Student: The target is a UBC core domain-containing protein from Rotaria: MSLVRILKEIRDLEGGSAETNLTIGPAQENPDPLHYQATMIGPNGSPFEDGIYVLDILFRENHPFSPPIIKCLTRTFHPNIDEDGNIYVDVLHHNWDPSLTIEKTLLSIQSILSSPDVDTPSSGNSTAAYVFLQNRTEYETIARECTQKYAM

The starting minibinder is: PSAKLRQDAKLLLMASRNYVRKKEEGVEPPFRAFVVFAIVLHHLKKEGKSDPAVRRLYEKLDRLNEEYKRSGDGYRLFKKTIKAVEKFLREN

Computed backbone of the complex, before any changes:
């Protein structure tokens, strides 16, 4: 049952809008039906613009009743993504709901790139959160340089 | 070719150009280009079953990938990928 739901979600994303700048495929040639990789283009107008961000996605065996484990494999400077690639967005943790799909989840992650969540200051990259709050111009400079170095 | 597949081709073009640029600058080229290549190749195979232009691109890139497996030459792989994808996008 979980595998049928997962395959439907993958097909729906594959057939979704090209405007989302999301793509997804199996993580390896001999595919694990729970393990995928996706790419996400950084939002226009953000310091992540034109960056290619690779996400590693592992669905859990009880999907959709637990969130997938998603890590960002591309190094970035962002308040909600730590040095290990852990992503601190509420839909992956306490606000997961079984009606969420992988497409909606990835769109939520794409959205925090433009609009960091700094209301929970100890989550993610505290240095990036601090700079974001204290000096937006410096934040954008550092984040853009990181995008150019590691995501382009 | 579908709009989504054309977007995948544009993504692969961007990633391939980034790889080649980094390699020509003498810095470590990004492994993510290979991830993008694998995902896009997977989608080309699926849509190529019903679209001859997509099938031709799939077969070209699949052949380049086999050459890469033997040579280990990522620079050559992505330079040729750029040419193939540019042609595909111009014609479709």
């Amino acid at each position: 049952m979980s595998l049928v739901r997962i395959l439907k979600e993958i097909r729906d994303l594959e057939g979704g809008s090209a405007e989302t700048n999301l793509t997804i495929g199996p993580a390896q040639e001999n595919p694990d039906p729970l393990h995928y990789q996706a790419t996400m283009i950084g939002p226009n107008g953000s310091p992540f613009e034109d960056g290619i961000y690779v996400l590693d996605i592992l669905f859990r065996e009880n999907h959709p009743f637990s969130p997938p484990i998603i890590k960002c494999l591309t190094r970035t400077f962002h308040p909600n993504i730590d040095e290990d690639g852990n992503i601190y967005v509420d839909v992956l943790h306490h606000n997961w709901d079984p009606s969420l799909t992988i497409e909606k989840t990835l769109l939520s992650i794409q959205s925090i790139l433009s609009s960091p969540d700094v209301d929970t200051p100890s989550s993610g990259n505290s240095t990036a959160a601090y700079v974001f709050l204290q000096n937006r111009t410096e934040y954008e400079t550092i984040a853009r340089e990181c995008t150019q170095k590691y995501a382009m | 070719p579908s709009a989504k597949l054309r977007q995948d081709a544009k993504l692969l073009l961007m990633a391939s150009r980034n790889y080649v640029r980094k390699k020509e600058e003498g810095v470590e080229p990004p492994f993510r280009a290979f991830v993008v290549f694998a995902i896009v190749l997977h989608h080309l195979k699926k849509e190529g079953k019903s679209d001859p232009a997509v099938r031709r691109l799939y077969e070209k890139l699949d052949r380049l990938n086999e050459e890469y497996k033997r040579s280990g030459d990522g620079y050559r792989l992505f330079k040729k990928t750029i040419k193939a994808v540019e042609k595909f996008l111009r014609e479709n």

All structures and changes in binding here are computed predictions, not laboratory measurements.

Tell me what His43Tyr in the binder does to affinity for the target.

Tutor: It lowers predicted affinity sharply. His43, on the binder's second helix, rests against target Glu14 and hydrogen-bonds to the backbone of target Ile24. The mutant cannot be placed reliably, so I can only infer that tyrosine is too large there.

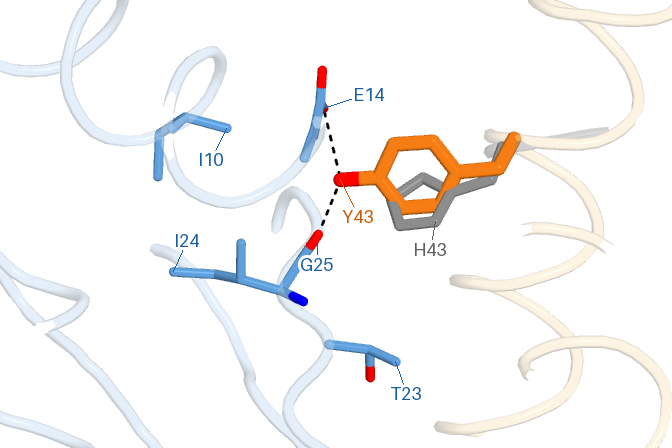
His43Tyr, with the old side chain gray, the new one orange, and target residues including Glu14 and Ile24 blue. Here and below, any dashes link polar atoms that lie close in one sampled model; the text counts only contacts that most of the models share.

Student: Should I expect Ala3Thr, His43Glu and Lys46Arg together to boost binding?

Tutor: No, expect a steep decline. Arg46 keeps the salt bridge to target Glu14, and position 3 hardly touches the target, but Glu43 loses both histidine contacts. An acid beside Glu14 may be repelled, though this replacement isn't isolated.

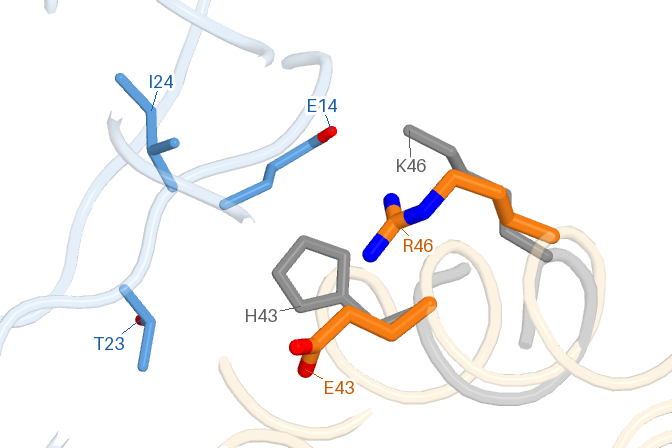
His43Glu and Lys46Arg beside target Glu14, Thr23 and Ile24.

Student: Is the Asp8Glu mutant going to bind worse?

Tutor: No, about equally in the prediction. Asp8, on the binder's first helix, hydrogen-bonds to target Thr23, while the longer glutamate leans against it, apparently an even trade. The starting sequence remains the working design.

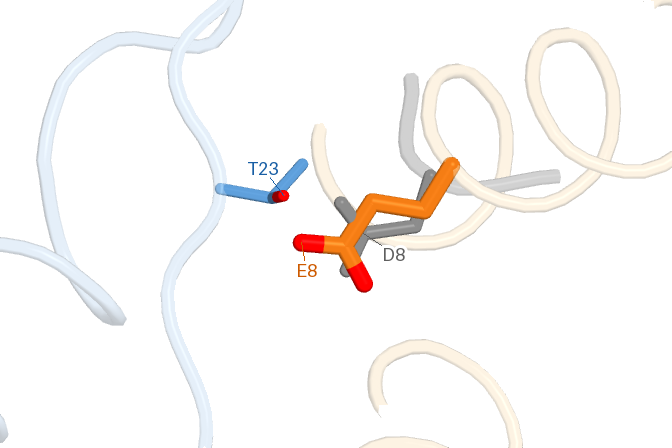
Asp8Glu beside target Thr23.

Student: Say we put in Lys4Tyr, Asp8Tyr and Val35His. Gain, loss, or no real change?

Tutor: A large predicted loss. Binder Lys4 hydrogen-bonds to the backbone of target Leu13 and Leu22, whereas Tyr4 just lies against target Glu14. Tyr8 and His35 form hydrogen bonds to target Ile24 and Gln37, respectively, but these may not repay the loss of the lysine's bonds.

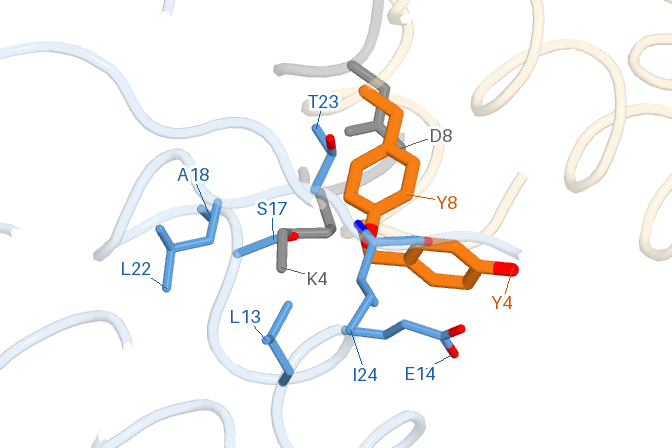
Lys4Tyr and Asp8Tyr near target Leu13, Glu14, Leu22, Thr23 and Ile24.

Student: What is the net effect of Leu5Met on the working design?

Tutor: Essentially none is predicted, and it isn't kept. Neither side chain at this first-helix position makes lasting contact with the target.

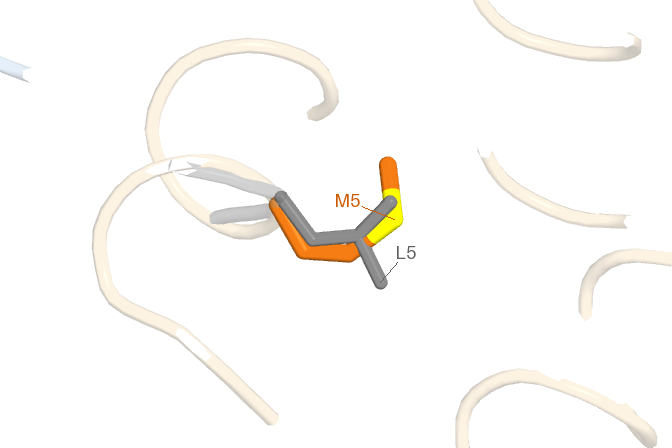
Leu5Met, with no target residue near enough to show.

Student: What does Phe31Val do to affinity?

Tutor: It raises predicted affinity, and this mutant becomes the working design. Neither residue at this second-helix position steadily touches the target. Its binder neighbor Arg32 shifts from target Ile52 and Ala151 toward Val54, so the benefit may be indirect, but the contacts don't settle why.

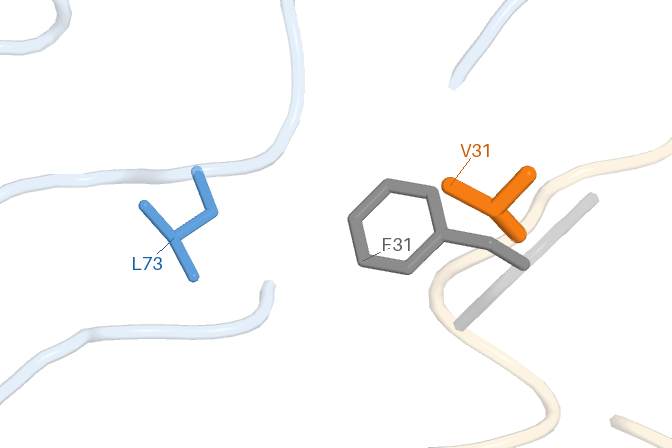
Phe31Val near target Leu73.

Student: Should I expect a boost from Lys4Asp, Leu11Gln and His42Asn?

Tutor: No, expect a severe decline, with no dependable bound arrangement. In the working design, Leu11 sits against target Ile41 and Ile52, and His42 against target Pro26. Glutamine and asparagine probably cover those nonpolar surfaces poorly, and aspartate cannot donate Lys4's hydrogen bonds. Any of these could matter.

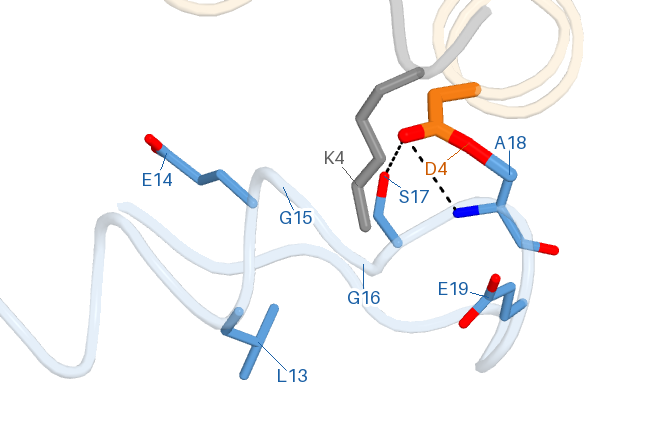
Lys4Asp near target Leu13, Glu14 and Ala18.

Student: Will a mutant with Lys4Gln, Met14Arg and Arg21Met bind worse?

Tutor: Yes, far worse by prediction. Along the first helix, Arg14 retains contact with target Ile52 and adds a bond to the backbone of target Asp50, while Met21 loses a marginal contact with target Met152. Gln4 touches target Glu14 and Ser17 without the lysine's backbone bonds, one plausible cause.

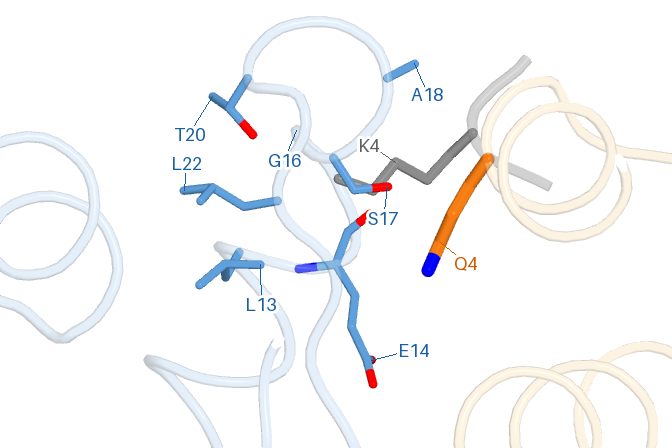
Lys4Gln among target Leu13, Glu14, Ser17 and Leu22.

Student: Suppose we introduce Met14Val, Asn18Asp and Lys69Gln. Gain, loss, or neither?

Tutor: A heavy predicted loss, and the mutant has no reliable placement. Beforehand, binder Met14 and Asn18 touch target Ile52 and Met152, and Lys69 on the third helix pairs with target Glu29. A shorter side chain, an added acid and a missing salt bridge could each contribute.

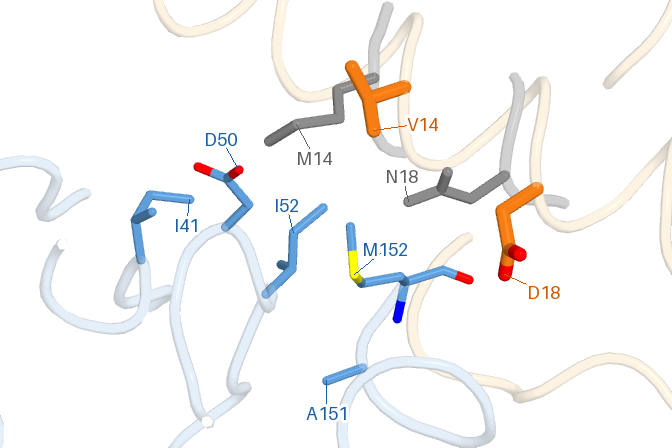
Met14Val and Asn18Asp near target Asp50, Ile52 and Met152.

Student: What is the net effect of Met14Lys alone?

Tutor: A net loss in predicted binding. Lysine still touches target Ile52 and adds a hydrogen bond to the backbone of target Asp50, so the contacts don't explain it. Perhaps partly burying a charge without a salt bridge is costly.

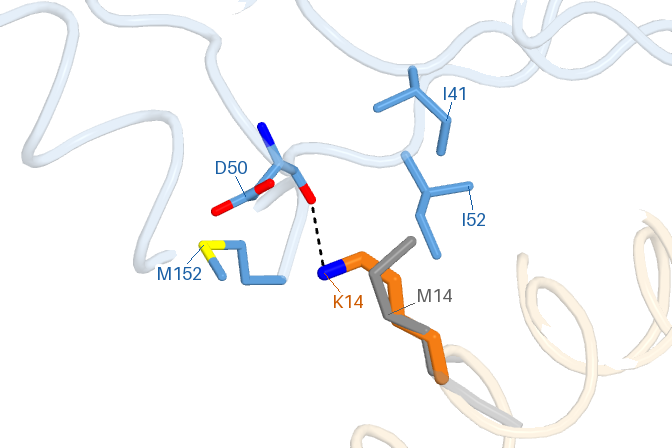
Met14Lys beside target Ile41, Asp50 and Ile52.

Student: Tell me what Arg21Val, Val35Thr and Lys46Tyr do to affinity.

Tutor: They lower it in the prediction. Tyr46 gives up the salt bridge to target Glu14, and Val21 doesn't reach the target. Thr35 still meets target Gln37 and Val54, but brings a hydroxyl to a partly nonpolar spot. Either that or the lost charge pair might be responsible.

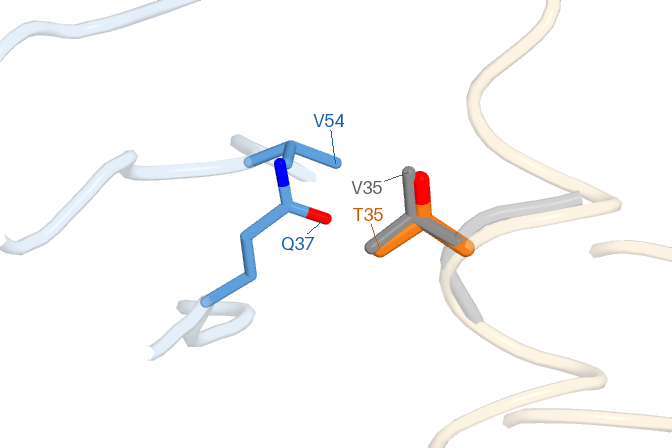
Val35Thr beside target Gln37 and Val54.

Student: Should I expect Leu11Trp to strengthen binding?

Tutor: No, expect a large drop. Leucine contacts both Ile41 and Ile52 on the target, while tryptophan keeps only Ile41. This hydrophobic patch seems to suit a compact, branched side chain better than a broad ring.

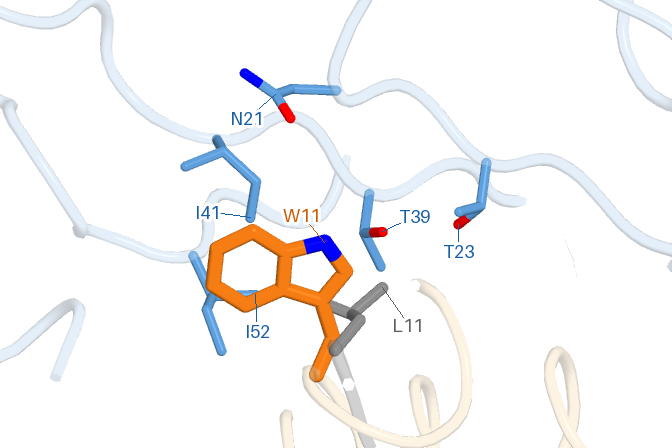
Leu11Trp near target Ile41 and Ile52.

Student: Is the Lys4Arg mutant going to bind worse?

Tutor: Yes, it is predicted to. Arginine keeps the charge and bonds to the backbone of target Leu13, Glu14, Ser17 and Leu22, so the contacts offer no clear reason. Lysine's small tip may simply fit among those carbonyls better.

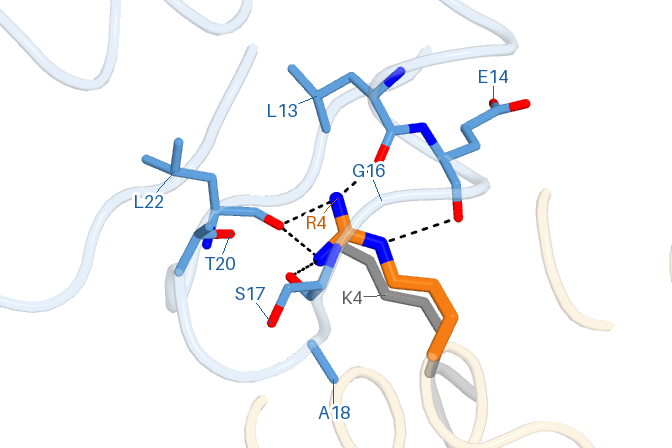
Lys4Arg among target Leu13, Glu14, Ser17 and Leu22.

Student: Say we combine Met14Lys, Arg32Gln and Leu44Ala. Gain, loss, or no real change?

Tutor: A predicted gain, and all three enter the working design. Binder Arg32 touches target Val54 and Thr74. Gln32 leaves Thr74, nestles against target Ile52, Val54 and Ala151, and hydrogen-bonds to the backbone of Ile52 and Tyr150. Binder Pro30 also meets Tyr150, and Lys14 now forms a salt bridge with target Asp50. Position 44 stays off the interface. Since Met14Lys alone fares worse, one or both companions appear necessary.

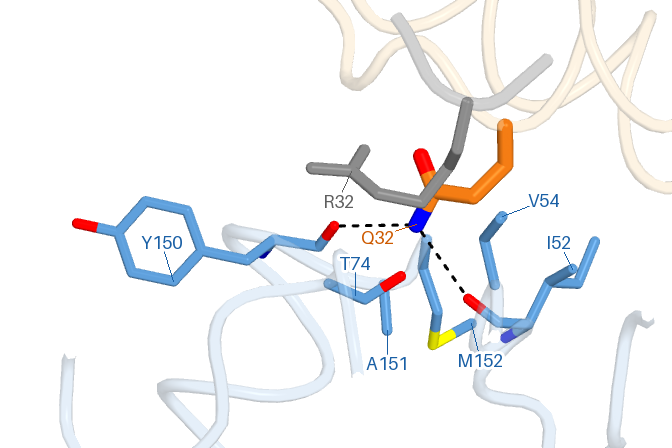
Arg32Gln among target Ile52, Val54, Thr74, Tyr150 and Ala151.

Student: What is the net effect of adding Asp8Ser, Lys22Gly and Val35Leu?

Tutor: A large net loss in computed binding. Gly22 removes the lysine's hydrogen bonds to the backbone of target Gln148 and Lys149, and may also loosen the binder's first helix. Ser8 still grazes target Thr23 and Leu35 still meets target Val54, though neither is thereby cleared.

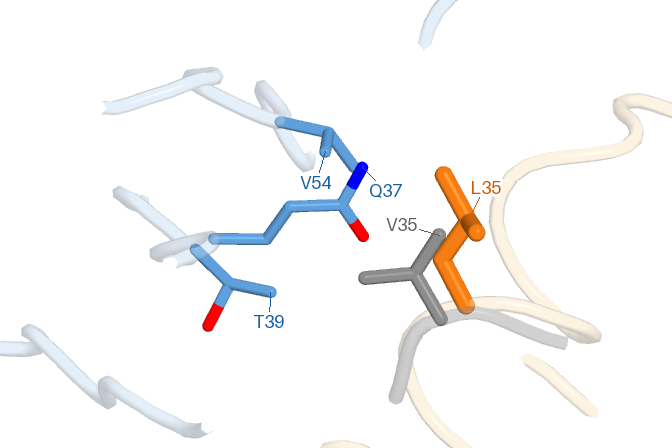
Val35Leu near target Gln37, Thr39 and Val54.

Student: Tell me what His43Asn does to affinity.

Tutor: It lowers predicted affinity. Asparagine only brushes target Glu14 and Ile24, and seems too short to make histidine's backbone hydrogen bond.

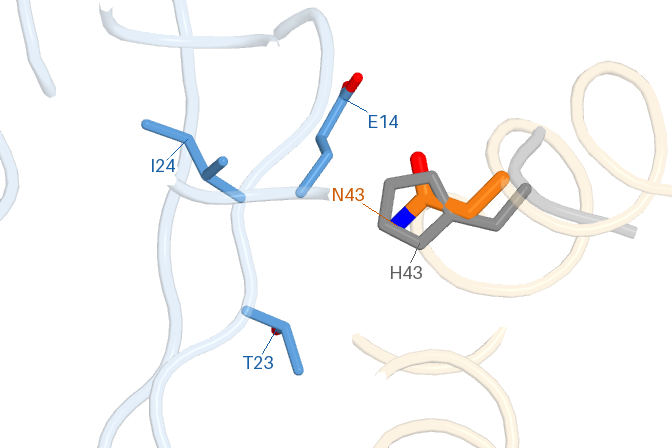
His43Asn beside target Glu14, Thr23 and Ile24.

Student: Which design comes out best overall?

Tutor: The one carrying Met14Lys, Phe31Val, Arg32Gln and Leu44Ala, which has a confidently modelled interface and is predicted to bind far better than the start: PSAKLRQDAKLLLKASRNYVRKKEEGVEPPVQAFVVFAIVLHHAKKEGKSDPAVRRLYEKLDRLNEEYKRSGDGYRLFKKTIKAVEKFLREN

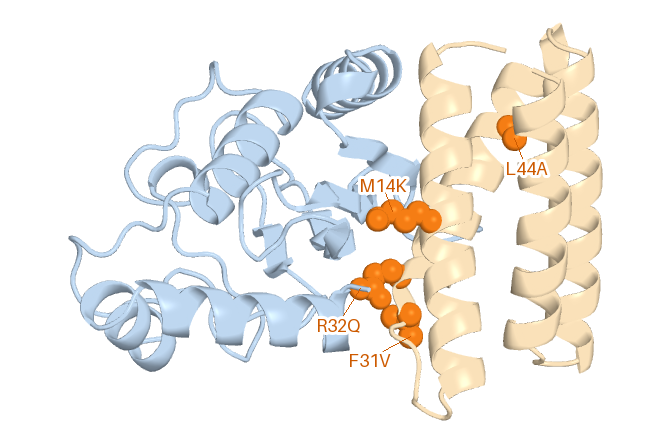
The final complex, with the target pale blue, the binder pale orange, and side chains changed from the start as orange spheres.

Student: So what does this target want from a binder?

Tutor: The predictions favor a hydrophobic center of modestly sized side chains: binder Leu11 on target Ile41 and Ile52, Val35 on target Val54, and Ile39 on target Ile24. Around it they favor hydrogen-bond donors that reach the target's backbone, namely Lys4, Lys22, Gln32 and His43. The binder's Lys14, Lys46 and Lys69 pair with the target's Asp50, Glu14 and Glu29, respectively, although Lys14 is favored only in the mutant that also has Gln32 and Ala44. Just off the interface, valine is preferred to phenylalanine at binder position 31.

Single replacements argue against tryptophan at binder position 11, arginine at 4, and tyrosine or asparagine at 43. Combined replacements suggest, less firmly, avoiding acids at 4 and 43 and keeping the lysines at 22, 46 and 69. Length and shape appear to matter alongside charge, and extra hydrogen bonds alone do not ensure better predicted binding.